Mutating a helical minibinder against an E2F/DP winged-helix domain

The binder covered a largely helical surface, rich in nonpolar side chains, on the E2F/DP family winged-helix DNA-binding domain-containing protein from Otomorpha.

Target sequence: THTHTTEPHFAWHYRCDVSLWKLTKRFMELFCMAPDGILDLKEATQKLGTHKRRVYDITNVLFGIDVIQKESANKIKWS

Starting binder, 84 residues: SALDALTDLGGVQVVILEMVHPHLRRKGGLSRAQRKRRLKRVAERIKRMLKRQADAAGSKDARRLAAAQQREIDRQFDALVAAD

Structure prediction before any mutation:
Amino acid sequence: THTHTTEPHFAWHYRCDVSLWKLTKRFMELFCMAPDGILDLKEATQKLGTHKRRVYDITNVLFGIDVIQKESANKIKWS
Amino acid sequence: SALDALTDLGGVQVVILEMVHPHLRRKGGLSRAQRKRRLKRVAERIKRMLKRQADAAGSKDARRLAAAQQREIDRQFDALVAAD
């Protein structure tokens, strides 16, 4: 059963237009509220309504400046 | 374009630094001096990353943009420390 959530007027254009800094702010808010300081990236991707590539763009920066480290598969924590 | 990518990176970095500060305040066991030191370490890493990206782009415009971004990070750091 194919869903037709990709309607022509539809929100995926708005998601594609969300600037990276606004997406980063929403990501960091999720991370700041995460229990025990551990964020599940699959959950974050879903909650942000974005492609996993955009989440990786954010986490690559966070890894590069040593703000996060890997906790386990798909999970990050504060350094 | 390379300038667009650098602009995006700068915006992301400003947000990250802004959000690291409240995390450090909530984290127990850190003195004000220790929070400042950790925040400074992040700010310096951000500036280094901005420089590396501008150098990779190889243009005067990219290096000028990165320098402006680095000054903004310094201003932000000072403001966060003052508010701490």

The binder's first helix lay along target L20, W21, T24, K25 and M28, crossed target V61, L62 and I65, and reached target V67 and W78. Its second helix covered the target stretch from V61 to V67. All structures and binding outcomes here came from computation, and none was measured. Each design was built on, and compared with, the best so far, called the current lead. Residues belong to the binder unless marked as the target's.

The first design, H23→K, replaced a histidine that rested against target W78. It scored far below the starting design. The lysine still reached the tryptophan, but the binder moved. A flexible, charged chain may have been a poorer partner for the indole than a compact ring.

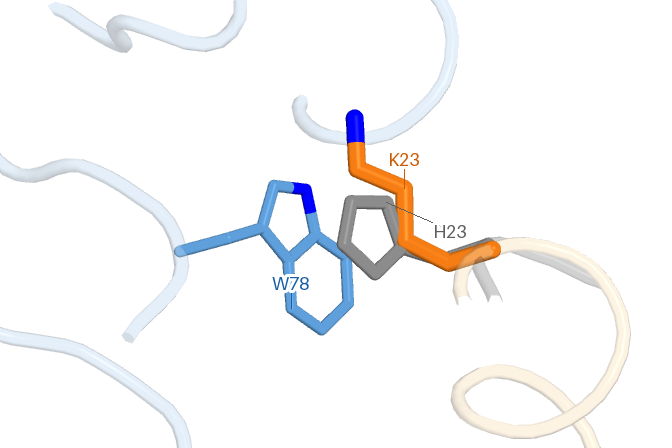
H23→K beside target W78, with the old side chain gray, the new one orange and target residues blue. Throughout, dashed lines are the polar contacts of just the one model drawn; only those that persist from model to model count as bonds in the text.

D8→E/M19→F/D78→E changed an aspartate touching target L20, a methionine against target M28 and E29, and a third-helix residue with no steady contact. The design outperformed the starting binder in silico and became the current lead. E8 hydrogen-bonded to the backbone of target L20, F19 added target K25 to the methionine's partners, and I16 gained target T24. Both the longer acid and the broader ring were plausible contributors.

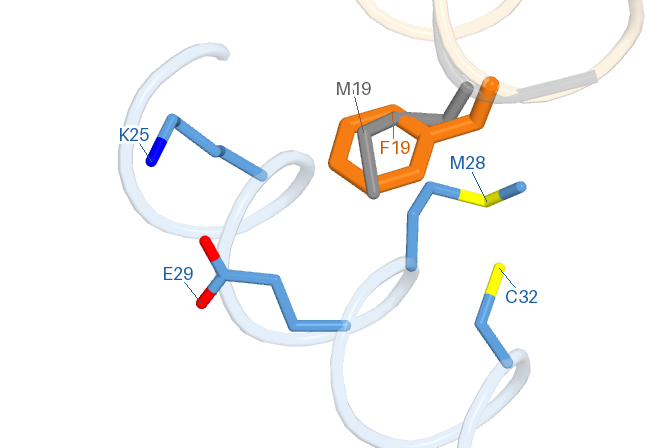
M19→F with target K25, M28, E29 and C32.

F19→M/H23→R/V42→I altered the residues against target K25, M28 and E29, target W78, and target V67, respectively. Its score fell far below the current lead's. M19 lost target K25 and L9 lost target V61, while R23 and I42 kept their partners. Removing both rings may have weakened the packing, though no single mutation could be blamed.

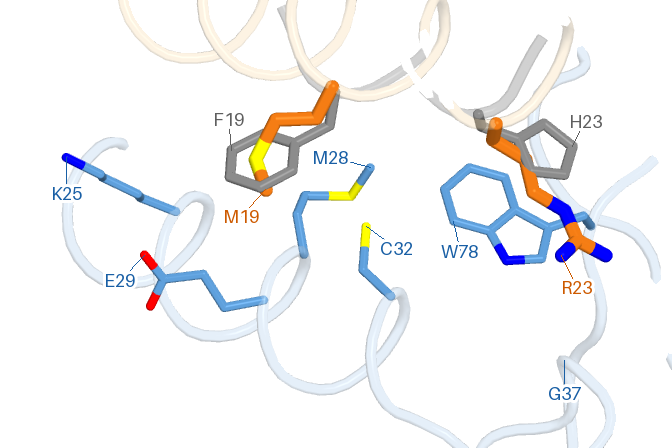
F19→M and H23→R with target K25, M28, E29 and W78.

I16→S replaced an isoleucine nestled among target T24, V61, L62 and I65. This design underperformed by a wide margin in silico, and the binder could not be placed reliably on the target. A small, polar serine probably left a gap in the nonpolar center of the interface.

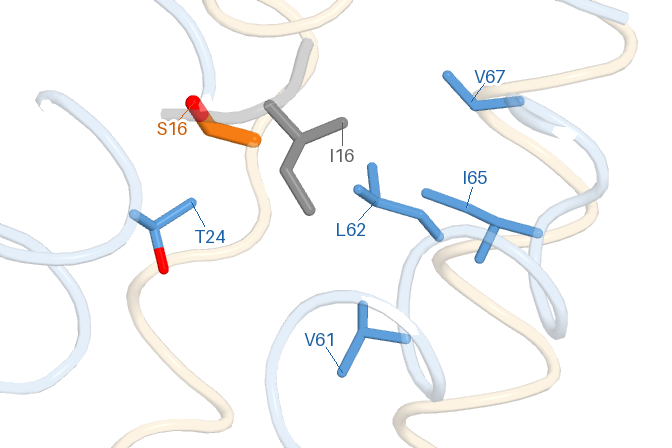
I16→S laid onto the earlier design's pose, with target T24, V61, L62 and I65.

In V12→Q/F19→N/H23→N, the old valine touched target L20, W21 and T24, the phenylalanine target K25, M28 and E29, and the histidine target W78. The result scored far below the current lead. Q12 hydrogen-bonded to target T24 and N23 to target W78, but N19 kept only target M28, and L9 and Q13 lost target V61. The new hydrogen bonds apparently did not repay the lost nonpolar packing.

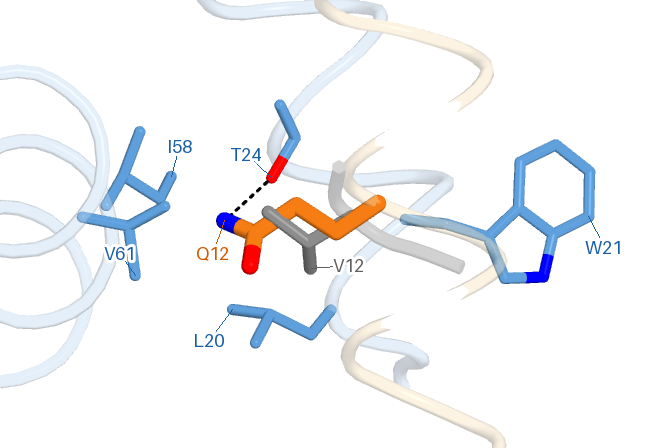
V12→Q with target L20, W21, T24 and V61.

P22→K/I46→Q changed a first-helix proline with no steady contact and an isoleucine against target I65. It scored above the current lead and took its place. K22 had no steady partner, Q46 still touched target I65, and the binder resettled so that R45 regained a salt bridge with target D66. Removing proline may have steadied the helix, or glutamine may have suited this spot better; the two were not separated.

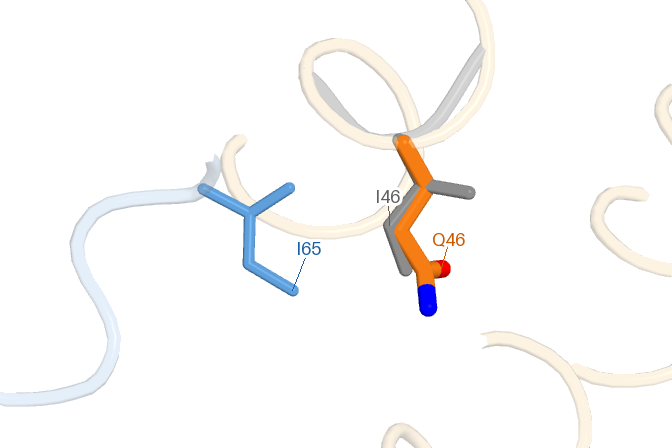
I46→Q beside target I65, with the old binder laid onto the new pose.

E8→D/E78→D shortened the glutamate against target L20 and another with no steady partner. The design scored level with the current lead, which was kept. D8 still touched target L20. Since this undid both earlier acid mutations without evident cost, F19 was the likeliest source of that earlier gain.

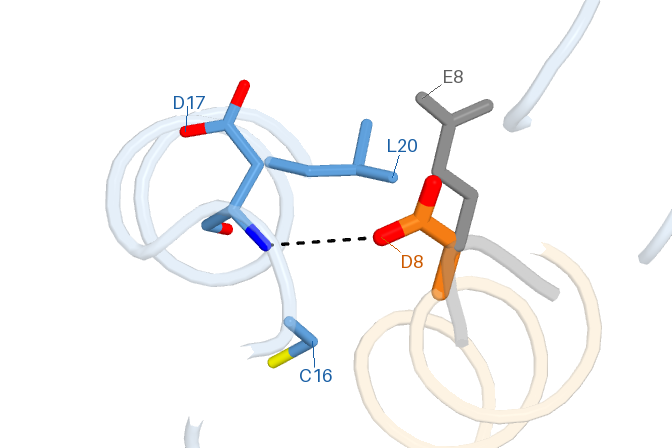
E8→D with target C16, D17 and L20.

L9→I/Q46→K/E72→I involved a leucine on target V61, the glutamine on target I65 and a glutamate grazing target H13. In silico, it underperformed the current lead badly. K46 kept its partner, but I9 and I72 had no steady contacts, and E8 lost target L20 as the binder moved. Isoleucine's different branching may have cost the contact with target V61, although the other mutations could also have been responsible.

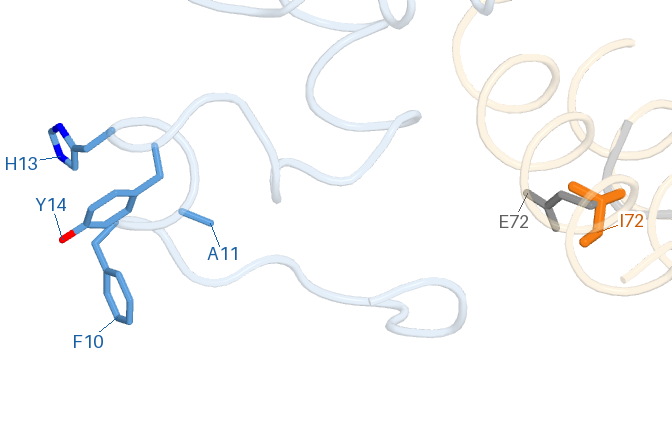
E72→I with target F10, A11, H13 and Y14.

Q69→F/Q76→F replaced third-helix glutamines that had no steady hold on the target. The score was essentially unchanged, and neither mutation was kept. F69 reached target W12, F76 found no partner, and I16 traded target I65 for V61. Aromatic contact outside the main patch seemed to add little.

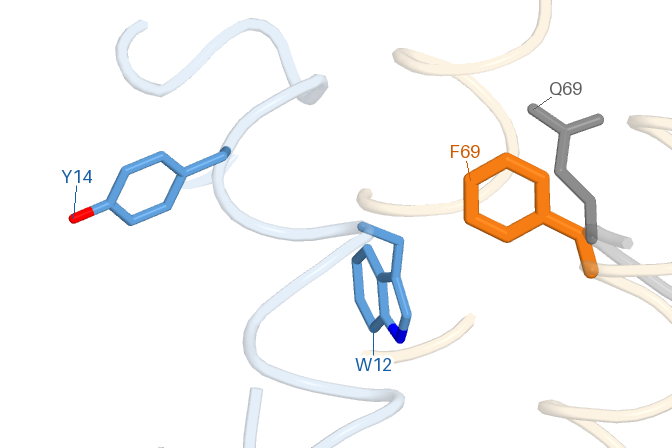
Q69→F with target W12 and Y14.

A68→Q lengthened another third-helix residue lacking a steady contact. It scored on a par with the current lead and was set aside. The glutamine found no lasting partner either, which probably explained the tie.

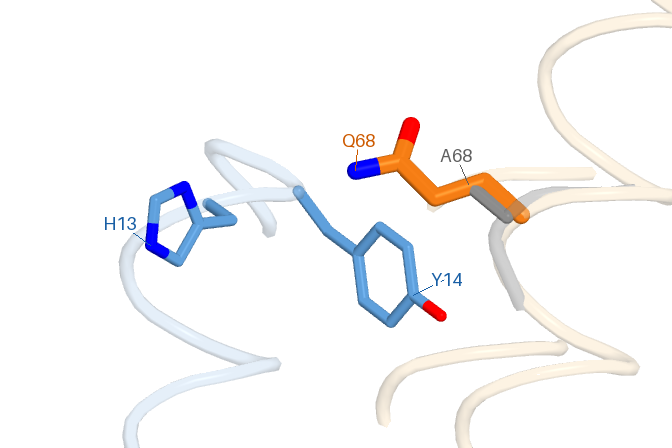
A68→Q near target H13 and Y14.

T7→F/R26→E/Q69→M changed a threonine against target C16, an arginine brushing target C32 and the unengaged Q69. This design neither outperformed nor underperformed in silico, so the current lead stayed. F7 spread over target W12, R15 and C16, M69 touched target W12, and E26 remained marginal. Again, peripheral contacts appeared to matter little.

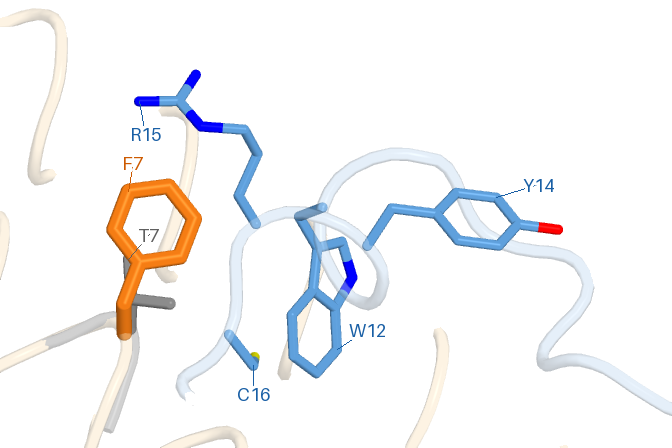
T7→F with target W12, R15 and C16.

A68→I returned to the alanine with no steady partner. Its score matched the current lead's, and it was not adopted. I68 touched target R15 and V12 gained target I58, but position 68 seemed indifferent to polar or nonpolar replacement.

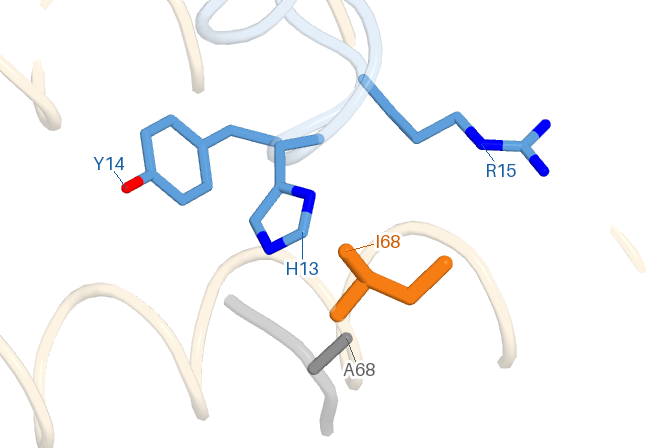
A68→I with target H13, Y14 and R15.

E8→Y/R45→H/Q46→I altered the glutamate on target L20, the arginine touching target I65 and salt-bridged to target D66, and the glutamine on target I65. It scored far below the current lead. Y8 touched target L20, T24 and V61, hydrogen-bonding to the threonine, while L9 and V12 lost target V61 and V12 also lost target L20. H45 and I46 kept their neighbors, but the salt bridge was gone. Crowding by tyrosine and the lost charge pair were both possible causes.

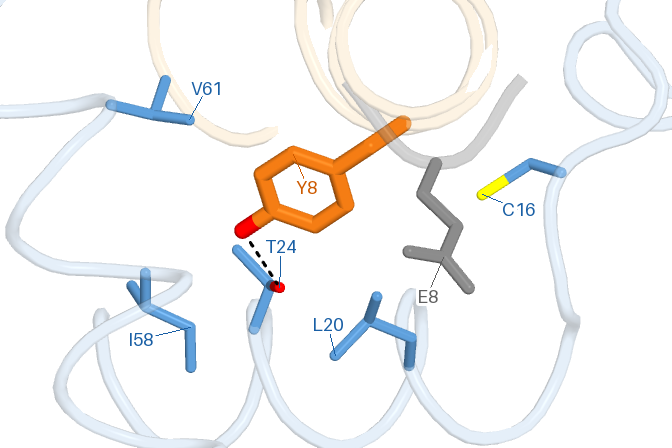
E8→Y with target L20, T24 and V61.

T7→I replaced the threonine beside target C16. The design tied with the current lead and was dropped. I7 touched target R15, C16 and D17 and made a backbone-to-backbone hydrogen bond with the aspartate. As with phenylalanine here, the extra contacts brought no clear predicted benefit.

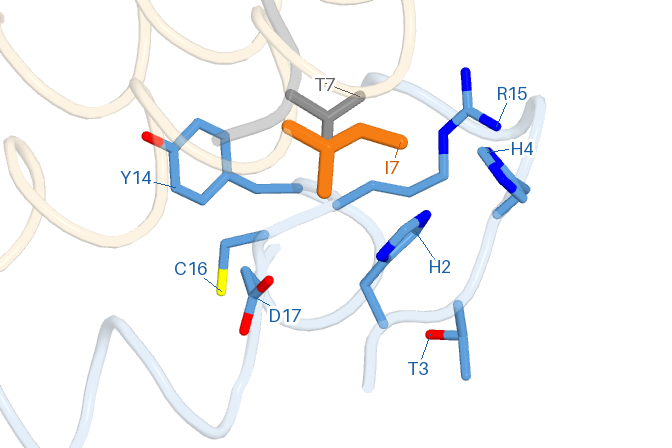
T7→I with target R15, C16 and D17.

G11→Y/V15→P/E72→M changed a glycine skimming target C16 and W21, a valine against target W21, T24 and K25, and the glutamate grazing target H13. It scored about even with the current lead, which remained. The binder shifted, with Y11 meeting target D17 and W21, P15 keeping the valine's partners and M72 lacking a steady contact. Proline usually disrupts helices, so a cost there could have masked a gain from tyrosine.

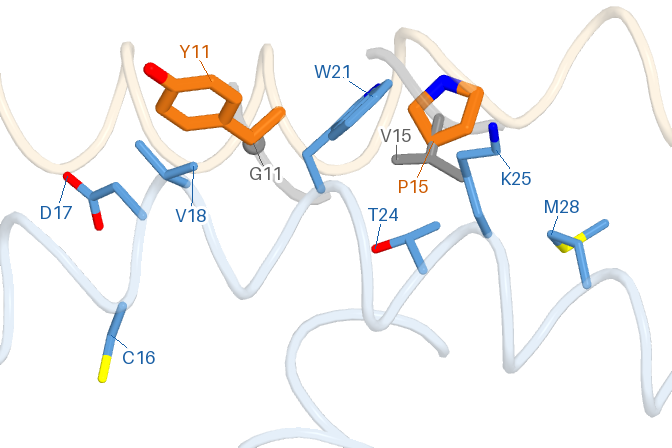
V15→P and G11→Y with target D17, W21, T24 and K25.

G11→K mutated only that glycine, with its faint contacts to target C16 and W21. The design outperformed the current lead in silico and replaced it. K11 lay against target W21, and the binder adjusted so that E8 hydrogen-bonded to the backbone of target L20 and W21. V12 gained target W21 as V15 lost it. Lysine probably helped by covering the indole and by favoring a helix more than glycine did.

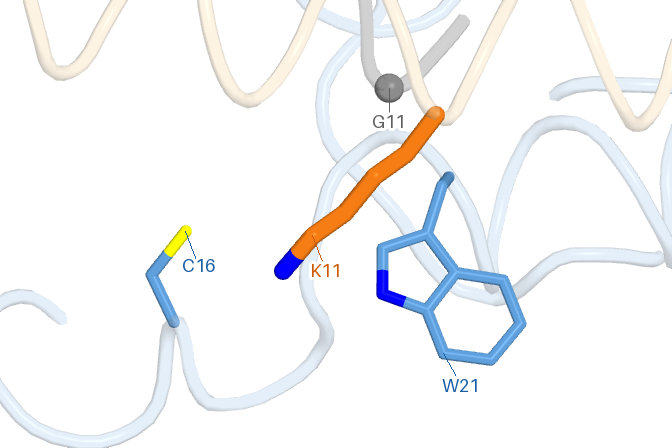
G11→K with target C16 and W21.

V12→I/I16→T enlarged the valine against target L20, W21 and T24 and shrank the isoleucine against target T24, L62 and I65. It scored below the current lead. I12 now met target L20, I58 and V61, T16 kept only target L62, and E8 lost its backbone hydrogen bonds. The result fitted the need for nonpolar bulk at position 16 suggested by serine, though I12 may have shared the blame.

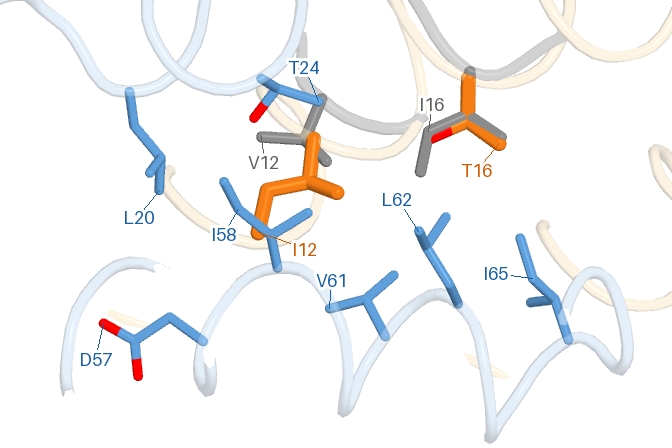
V12→I and I16→T with target L20, T24, I58, V61, L62 and I65.

The best design overall carried D8→E/G11→K/M19→F/P22→K/I46→Q/D78→E. It scored far above the starting binder, and its interface was predicted with confidence.

Final sequence: SALDALTELGKVQVVILEFVHKHLRRKGGLSRAQRKRRLKRVAERQKRMLKRQADAAGSKDARRLAAAQQREIDRQFEALVAAD

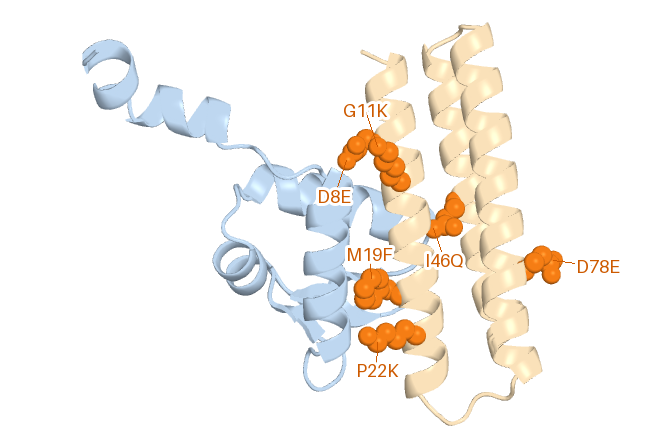
The whole final complex, with the target pale blue, the binder pale orange and side chains that differ from the start as orange spheres.

The predictions favored a nonpolar core along the first helix: I16 against target T24, L62 and I65, flanked by L9 on target V61, V12 and V15 near target T24, and an aromatic F19 over target K25, M28, E29 and C32. Around it they favored histidine at 23 for target W78, lysine at 11 for target W21, and either acid at 8 beside target L20. V20 and V42 covered target V67 and M49 covered target V61, G64 and I65, though none was tested alone. The better designs also paired R45 with target D66 and carried K22 together with Q46.

The predictions argued most directly against serine at 16 and lysine at 23. Combinations that put polar residues into the core, or tyrosine at 8 with histidine at 45, also fared poorly. Extra contacts from positions 7, 68 and 69 with the target stretch from W12 to D17 offered no clear gain in predicted binding.